Interviewer: The target is the spore protease YyaC from Clostridium.

Target sequence: MFANYIKSKFLKISKRKSYKCKYSIKDSYTKIIDFFRFNHINTDIVIVCIGTNRTDTVDCLGPFVGSILREDKNFNIPVYGSMINPINAINLKTQMNTIKDKHPSETIIAIDAALSDKSKIGMIDIKRGAIKPGKGAGIDLLEVGDISIKAFVAPVNIDVMKYGSDLSFISEMAYAIAKGLKESFDENNKIL

Starting binder: SRRKKLKKKIEKALKRLRKEYDKSGGGNPKSSPEFEEALKELIKAFRKLFKFDEEIRKRRKKRR

Predicted complex (target, then binder):
């Protein structure tokens, strides 16, 4: 079930048109800063990090981002999804209902791992628009977020159960994404 | 180098985090104090690397 879910989730990513960093994980945080510089957000924001807390799969990228952000006491934006309390396919619908009820006027930034062709691994895609996670046999499709960040962590058409997870690489990507978000919203938090 | 030492600390913390996850049987380890402690150590190591990289960036800015 989880392997089919992971494959189904990632097979849709190749259709995206996006703002991407092509060559460096460090450039990923700059691209996030540039996106929010040129795409003004009129509302407060909430961050939703999607994935599992399984350290043996690339699907833990989102929860790593969430944990990094939640441990920073100077980052006051609400963050949902972490290595301790992940938001995954099993609880996604219930968690998003609760989040939307608590944050009815906020812009939701959704963060998720993605598969791509090899030349894009280590890059991110950030755009206006939702993510459709959880596409698999019998799982309801739920669009998540108003702005999406997808991190390209592994090649398409790989058996993710046999693909060796480089946890150092995944955590470095998560760190770069978290750094970009902190730097994008640091002045807004301090002003408030 | 100092940066290499910080990266080695991150790699060591990642190995411990994986070890504590495996001890939980691959389930939801949120009730494991050892997993939570390993996660906090990993995040602390990342924060130290972040601060080091920021210090280097500030020194280069002063030279320019």
């Amino acid at each position: 079930m989880f392997a089919n879910y992971i494959k189904s989730k990632f097979l849709k990513i190749s259709k995206r048109k996006s703002y991407k960093c092509k060559y460096s994980i460090k450039d990923s945080y700059t691209k996030i800063i540039d996106f929010f510089r040129f795409n003004h957000i009129n509302t407060d924001i909430v961050i939703v990090c999607i994935g599992t807390n399984r350290t043996d799969t690339v699907d833990c990228l989102g929860p790593f981002v969430g944990s990094i952000l939640r441990e920073d006491k100077n980052f006051n934006i609400p963050v949902y999804g972490s290595m301790i309390n992940p938001i995954n396919a099993i609880n996604l619908k219930t968690q998003m209902n609760t989040i939307k009820d608590k944050h009815p006027s906020e812009t939701i930034i959704a963060i998720d791992a993605a598969l791509s062709d090899k030349s894009k691994i280590g890059m991110i895609d950030i755009k206006r628009g939702a993510i459709k996670p959880g596409k698999g046999a019998g799982i309801d499709l739920l669009e998540v977020g108003d702005i999406s960040i997808k991190a390209f962590v592994a090649p398409v058409n790989i058996d993710v159960m046999k693909y060796g997870s480089d946890l150092s690489f995944i955590s470095e990507m998560a760190y770069a994404i978290a750094k970009g978000l902190k730097e994008s919203f640091d002045e807004n938090n301090k002003i408030l | 180098s100092r940066r290499k030492k910080l990266k080695k600390k991150i790699e060591k913390a990642l190995k411990r985090l994986r070890k504590e996850y495996d001890k939980s049987g691959g389930g939801n380890p949120k009730s494991s104090p050892e997993f939570e402690e390993a996660l906090k150590e990993l995040i602390k190591a990342f924060r130290k690397l972040f601060k080091f990289d920021e210090e280097i960036r500030k020194r280069r800015k002063k030279r320019r």

Every structure and binding outcome here is a computed prediction, with no experimental measurement behind it.

If the binder takes F to I at position 50 and E to R at position 54, does binding stay the same?

Designer: No, predicted binding increases. I50 loses F50's backbone hydrogen bond to target Y175, but still rests against target Y175 and K179 and adds K182. Where E54 has no steady partner, R54 forms a salt bridge with target D186, so a positive charge may suit this acidic stretch. Either substitution could be responsible, and both enter the reference, the best design so far.

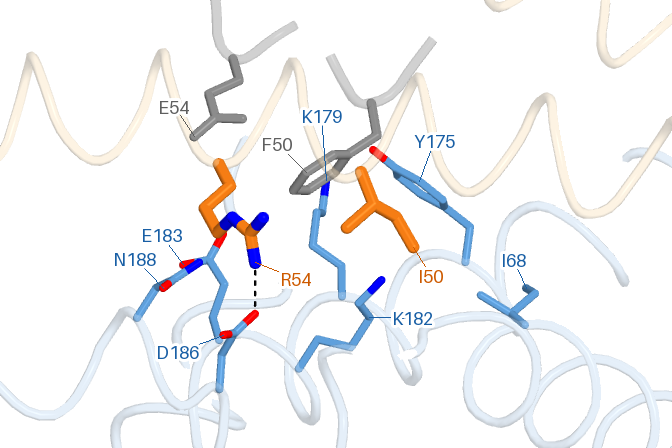
Substitutions at 50 and 54 near target Y175, K182 and D186, with old side chains gray, new ones orange and target residues blue. Dashes in these pictures mark polar contacts in a single prediction; the discussion ignores those that don't recur across predictions.

Interviewer: With R to Q at position 18 and R to K at position 54, is the candidate expected to keep, gain or lose binding?

Designer: It is likely to lose a great deal. In the reference, R18 on the first helix touches target D56, and R54 on the second pairs with target D186. The candidate cannot be placed reliably, so its contacts offer no explanation.

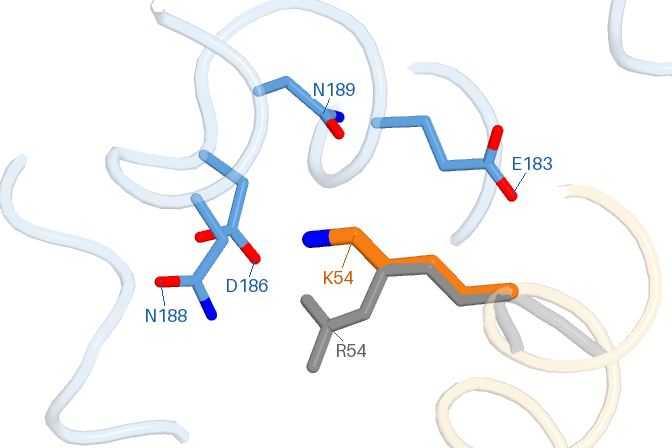
R to K at position 54, overlaid on the reference pose near target E183 and D186.

Interviewer: Do L to A at position 17 and F to Y at position 46 improve affinity?

Designer: No, predicted affinity drops sharply, and no dependable pose emerges. Binder L17 lies against target T55 and F64, and binder F46 against target I68, S171 and Y175. Alanine may leave a gap, or tyrosine's hydroxyl may be costly to bury.

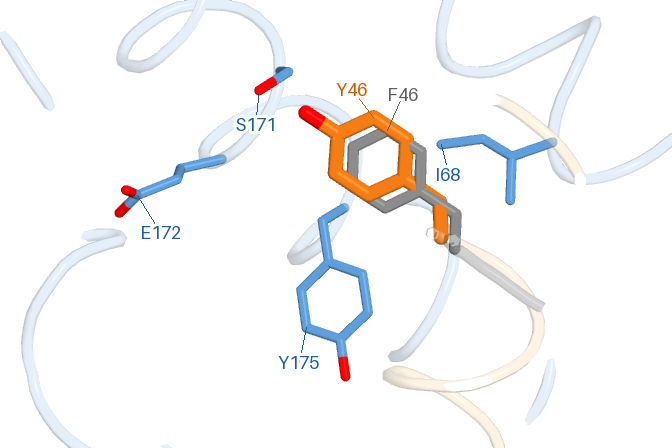
F to Y at position 46, overlaid on the reference pose near target I68, S171 and Y175.

Interviewer: Do L to I at position 42 and R to W at position 57 make the binder stick better?

Designer: No, modelled binding is far worse, with the binder's placement uncertain. The reference sets L42 against target F64 and pairs R57 with target E183, despite the like charge of target R37 nearby. Tryptophan may be too bulky there, or isoleucine's branching near the backbone might fit poorly.

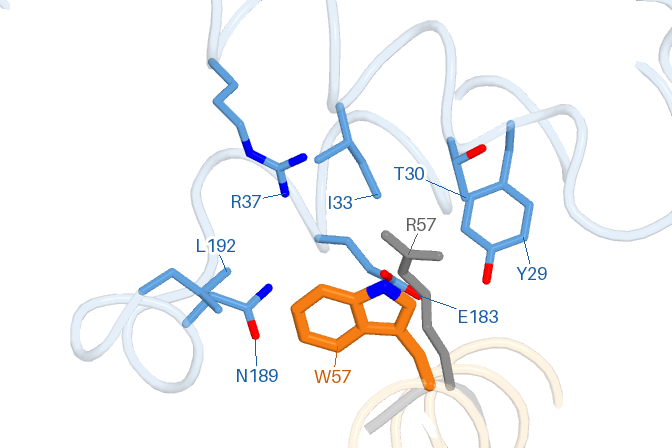
R to W at position 57, overlaid on the reference pose near target Y29, R37 and E183.

Interviewer: What happens with I to T at position 43 and R to N at position 47?

Designer: Predicted binding improves greatly. T43 keeps isoleucine's contacts with target S67, I68 and E71. Whereas R47 leans on target E71, N47 hydrogen bonds to the backbone of target I68 and to target K182. A short amide that both donates and accepts hydrogen bonds plausibly suits this spot, though its effect isn't isolated. This candidate becomes the reference.

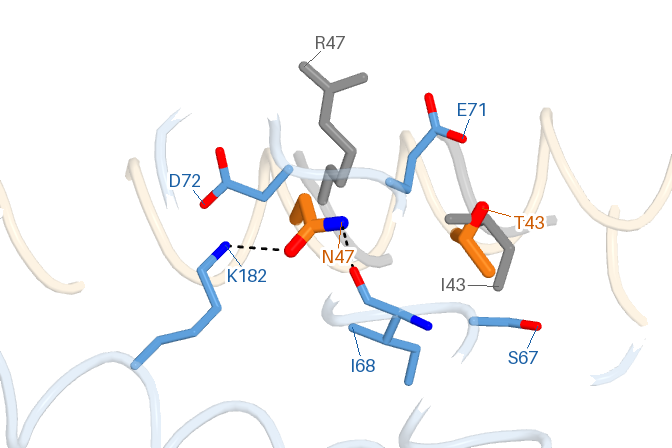
Substitutions at 43 and 47 beside target S67, I68, E71 and K182.

Interviewer: Would F to W at position 46 with N to D at position 47 be preferred over that reference?

Designer: No, the reference is predicted to bind far better. W46 keeps the old ring's neighbours and adds a hydrogen bond to target S171. D47 forms a salt bridge with target K182, but loses the bond to the target's I68 backbone and approaches target D72. Losing a donor and bringing two acids together may outweigh the gains, or the larger ring may crowd the site.

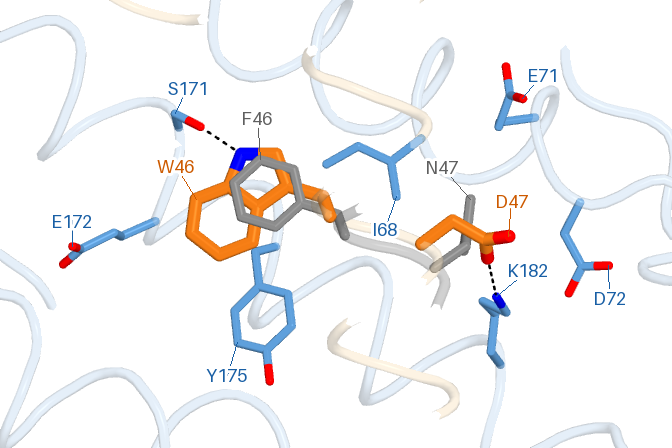
Substitutions at 46 and 47 beside target I68, D72, S171 and K182.

Interviewer: If Y to S at position 21 and K to N at position 44 are the only differences, does binding remain the same?

Designer: Yes, roughly, in the prediction. S21 gives up tyrosine's contacts with target R54 and D56 but hydrogen bonds to target T55. N44 stays against target E71 and adds a hydrogen bond there. The new polar contacts may offset the lost ring, and the reference stands.

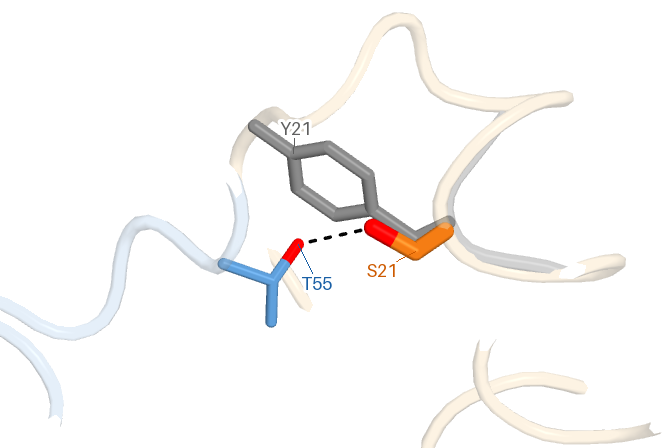
Y to S at position 21 near target T55, with the old binder overlaid on the new pose.

Interviewer: Should L to R at position 49 with I to V at position 50 keep, gain or lose binding?

Designer: It is likely to keep it. R49 preserves leucine's contact with target Y175, hydrogen bonds to it and pairs with target E172. The smaller V50 no longer reaches target K182. These effects may cancel or may each be small, and neither substitution is carried forward.

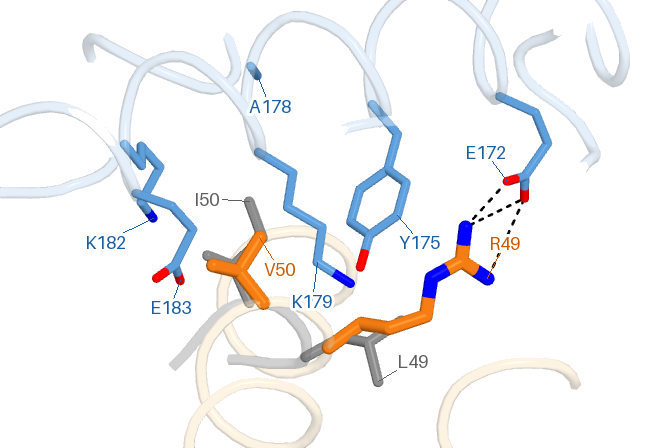
Substitutions at 49 and 50 near target E172, Y175, K179 and K182.

Interviewer: Does affinity improve with K to Y at position 44 and I to T at position 50?

Designer: No, computed affinity falls steeply. Y44 loses lysine's contact with target E71 and finds no steady replacement. T50 retains target K182 but lets go of Y175 and K179. Polar threonine may be a poor match for that ring and lysine stem, though either loss could matter.

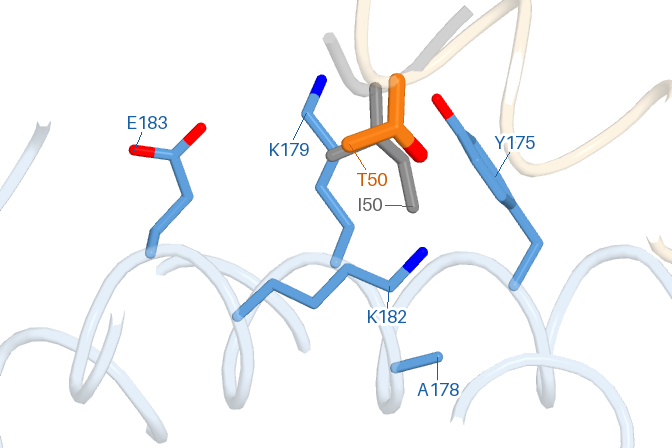
I to T at position 50 near target Y175, K179 and K182.

Interviewer: Does the binder stick better with T to V at position 43 and R to K at position 54?

Designer: No, predicted binding stays about level, so the reference is unchanged. V43, shaped much like threonine, touches the same target S67, I68 and E71, suggesting the hydroxyl is dispensable. K54 still touches target E183 but lacks the salt bridge that R54 makes to it in this reference.

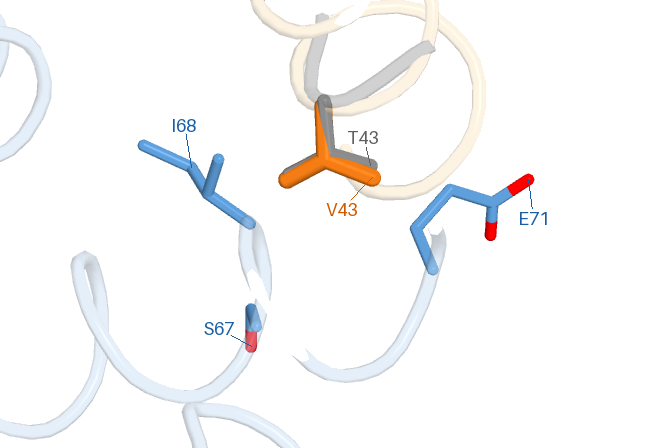
T to V at position 43 beside target S67, I68 and E71.

Interviewer: What happens if we go with L to M at position 49 and R to E at position 57?

Designer: Very little; predicted binding is roughly unchanged, and the reference stays. M49 lies against target Y175 as leucine does. E57 gives up arginine's hydrogen bond to target Y29 and its salt bridge with target E183, which now faces a like charge. It also removes a positive charge from beside target K179, which may compensate.

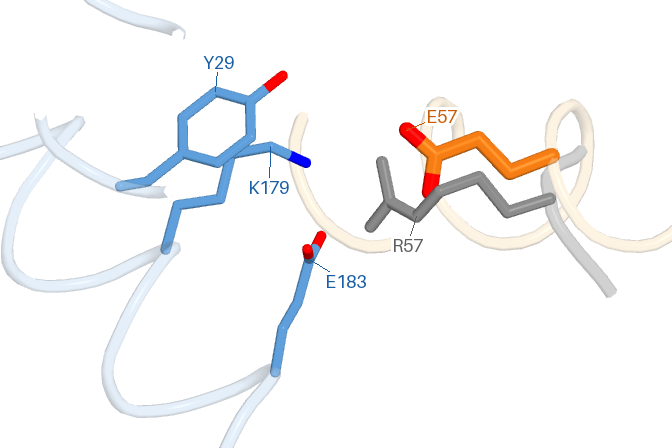
R to E at position 57 near target Y29, K179 and E183.

Interviewer: Would L to F at position 17 with R to Q at position 18 be preferred for engaging the target?

Designer: Yes, it is modelled to bind better, and both substitutions join the reference. F17 keeps leucine's contact with target F64 and extends to target L167, which R18 rests against but Q18 only grazes. Binder G26, in the loop, also gains backbone hydrogen bonding with target T55. The larger side chain may cover the hydrophobic patch better, but I can't separate the two substitutions.

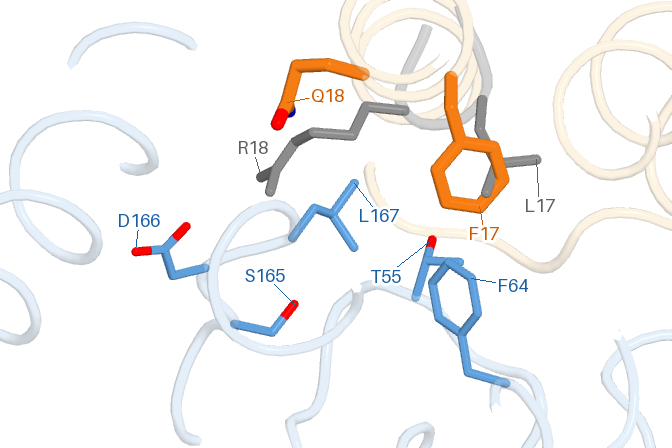
Substitutions at 17 and 18 near target T55, F64 and L167.

Interviewer: If G to P at position 25 and P to E at position 29 are the only differences, does binding hold steady?

Designer: No, it is predicted to decrease. Both sit in the binder's loop. P25 loses glycine's faint touch on target D56, and E29 loses proline's contacts with target T55 and M83. Binder G26 also loses its backbone bonds to target T55 and D56. Removing one rigid proline and adding another may reshape the loop unfavorably.

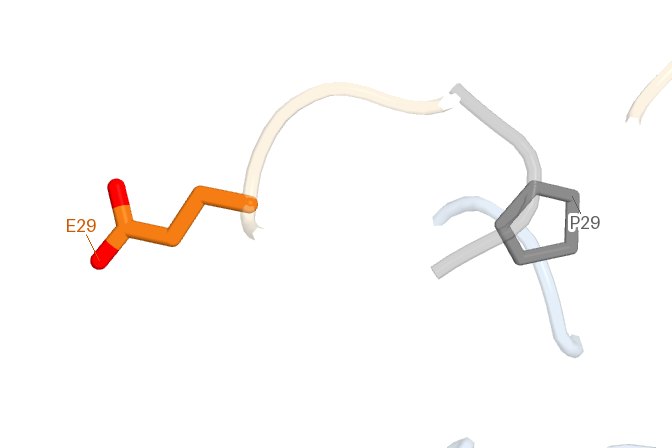
P to E at position 29, with the old binder overlaid on the new pose and no target residue near enough to draw.

Interviewer: Is R to E at position 54 with K to N at position 58 expected to keep, gain or lose binding?

Designer: It is likely to lose binding. R54 now hydrogen bonds to the backbone of target K182 and F185 and pairs with target E187. E54 trades these for a hydrogen bond to target N189, and an acid probably suits backbone carbonyls and acidic neighbours less well. Position 58 only brushes the target either way. Binder G26's backbone bonds disappear too.

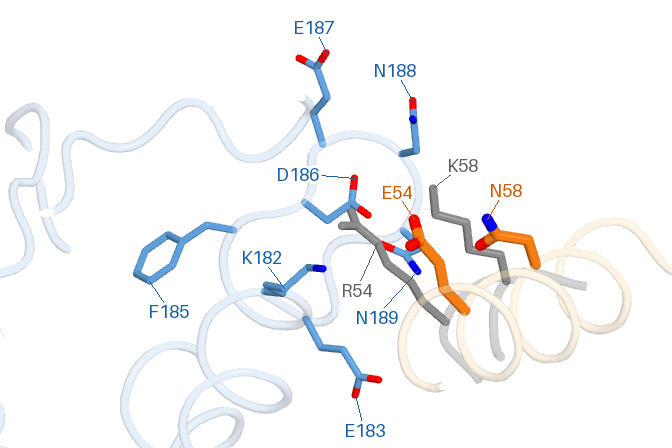
Substitutions at 54 and 58 near target K182, F185, E187 and N189.

Interviewer: Do Y to L at position 21 and I to P at position 50 improve affinity?

Designer: No, computed affinity drops, and the binder sits differently. L21 meets target Y175 instead of T55, D56 and L167. P50 leaves target Y175, K179 and K182 for a backbone hydrogen bond to target N53. Proline may distort the second helix, but the changed pose makes blame hard to assign.

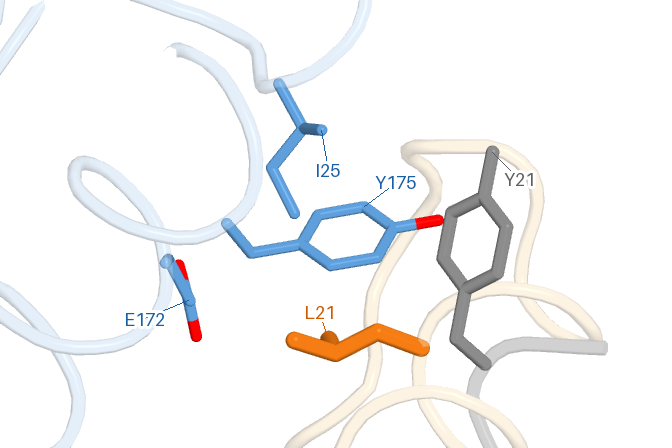
Y to L at position 21 near target I25, E172 and Y175, with the old binder overlaid on the new pose.

Interviewer: Does Y to L at position 21 with N to K at position 47 make it stick better?

Designer: No, predicted binding is much worse, without a trustworthy pose. The reference has Y21 against target T55, D56 and L167, and N47 bonded to target I68 and K182. Lysine cannot accept a hydrogen bond from K182 and might repel it, though losing the tyrosine could also contribute.

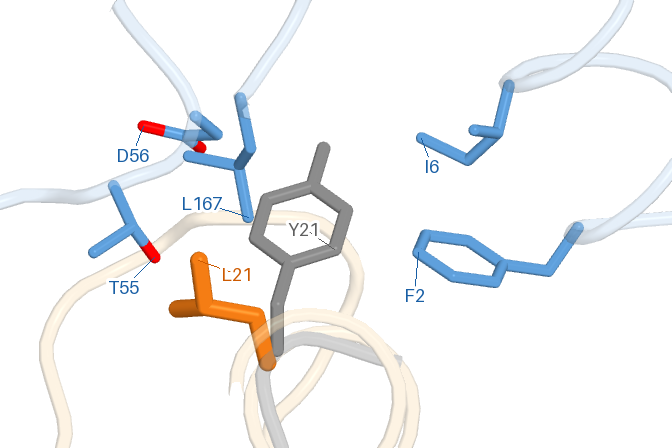
Y to L at position 21, overlaid on the reference pose near target T55, D56 and L167.

Interviewer: What happens with T to M at position 43 and I to V at position 50?

Designer: Modelled binding gets far weaker. M43 keeps threonine's neighbours and reaches target F64, while V50 keeps isoleucine's. Elsewhere, binder Y21 loses target L167 and binder G26 loses its bonds to target T55. Since V50 appears in an earlier candidate that holds level, I suspect the long methionine nudges the binder out of position, but that is an inference.

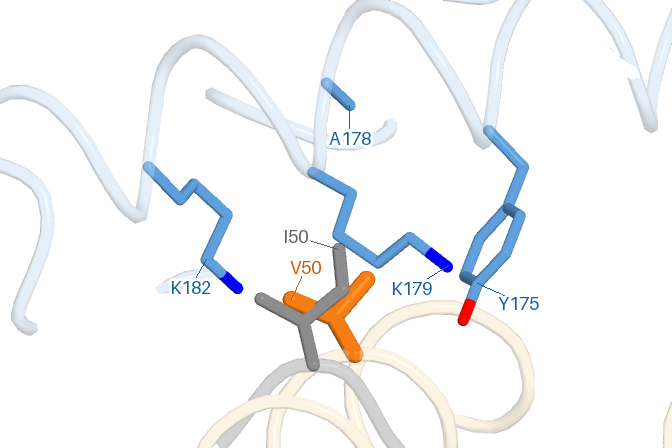
I to V at position 50 near target Y175, K179 and K182.

Interviewer: Which design comes out best overall?

Designer: The one carrying F17, Q18, T43, N47, I50 and R54. It has a confidently modelled interface and is predicted to bind far better than the start.

Final binder: SRRKKLKKKIEKALKRFQKEYDKSGGGNPKSSPEFEEALKELTKAFNKLIKFDREIRKRRKKRR

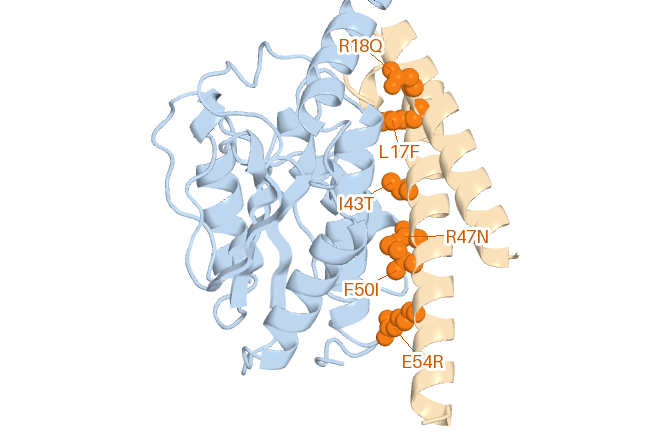
The whole final complex, with the target pale blue, the binder pale orange and side chains that differ from the start as orange spheres.

Interviewer: What does this target want from a binder?

Designer: The predictions favor a hydrophobic face, with binder F17, L39 and L42 around target F64, and binder F46 and I50 against target Y175. They favor a compact branched side chain at 43, an amide at 47 bridging target I68 and K182, and arginine at 54 beside the acidic stretch from target E183 to E187. Binder Y21 and the loop's G26, G27 and P29 hold the target's loop around T55. Positions 49 and 57 seem to tolerate some change.

Because substitutions come in pairs, the warnings are tentative. The predictions lean against alanine at 17, leucine at 21, moving the loop's proline, a long side chain at 43, a larger ring at 46, either charge at 47, threonine or proline at 50, and an acid at 54.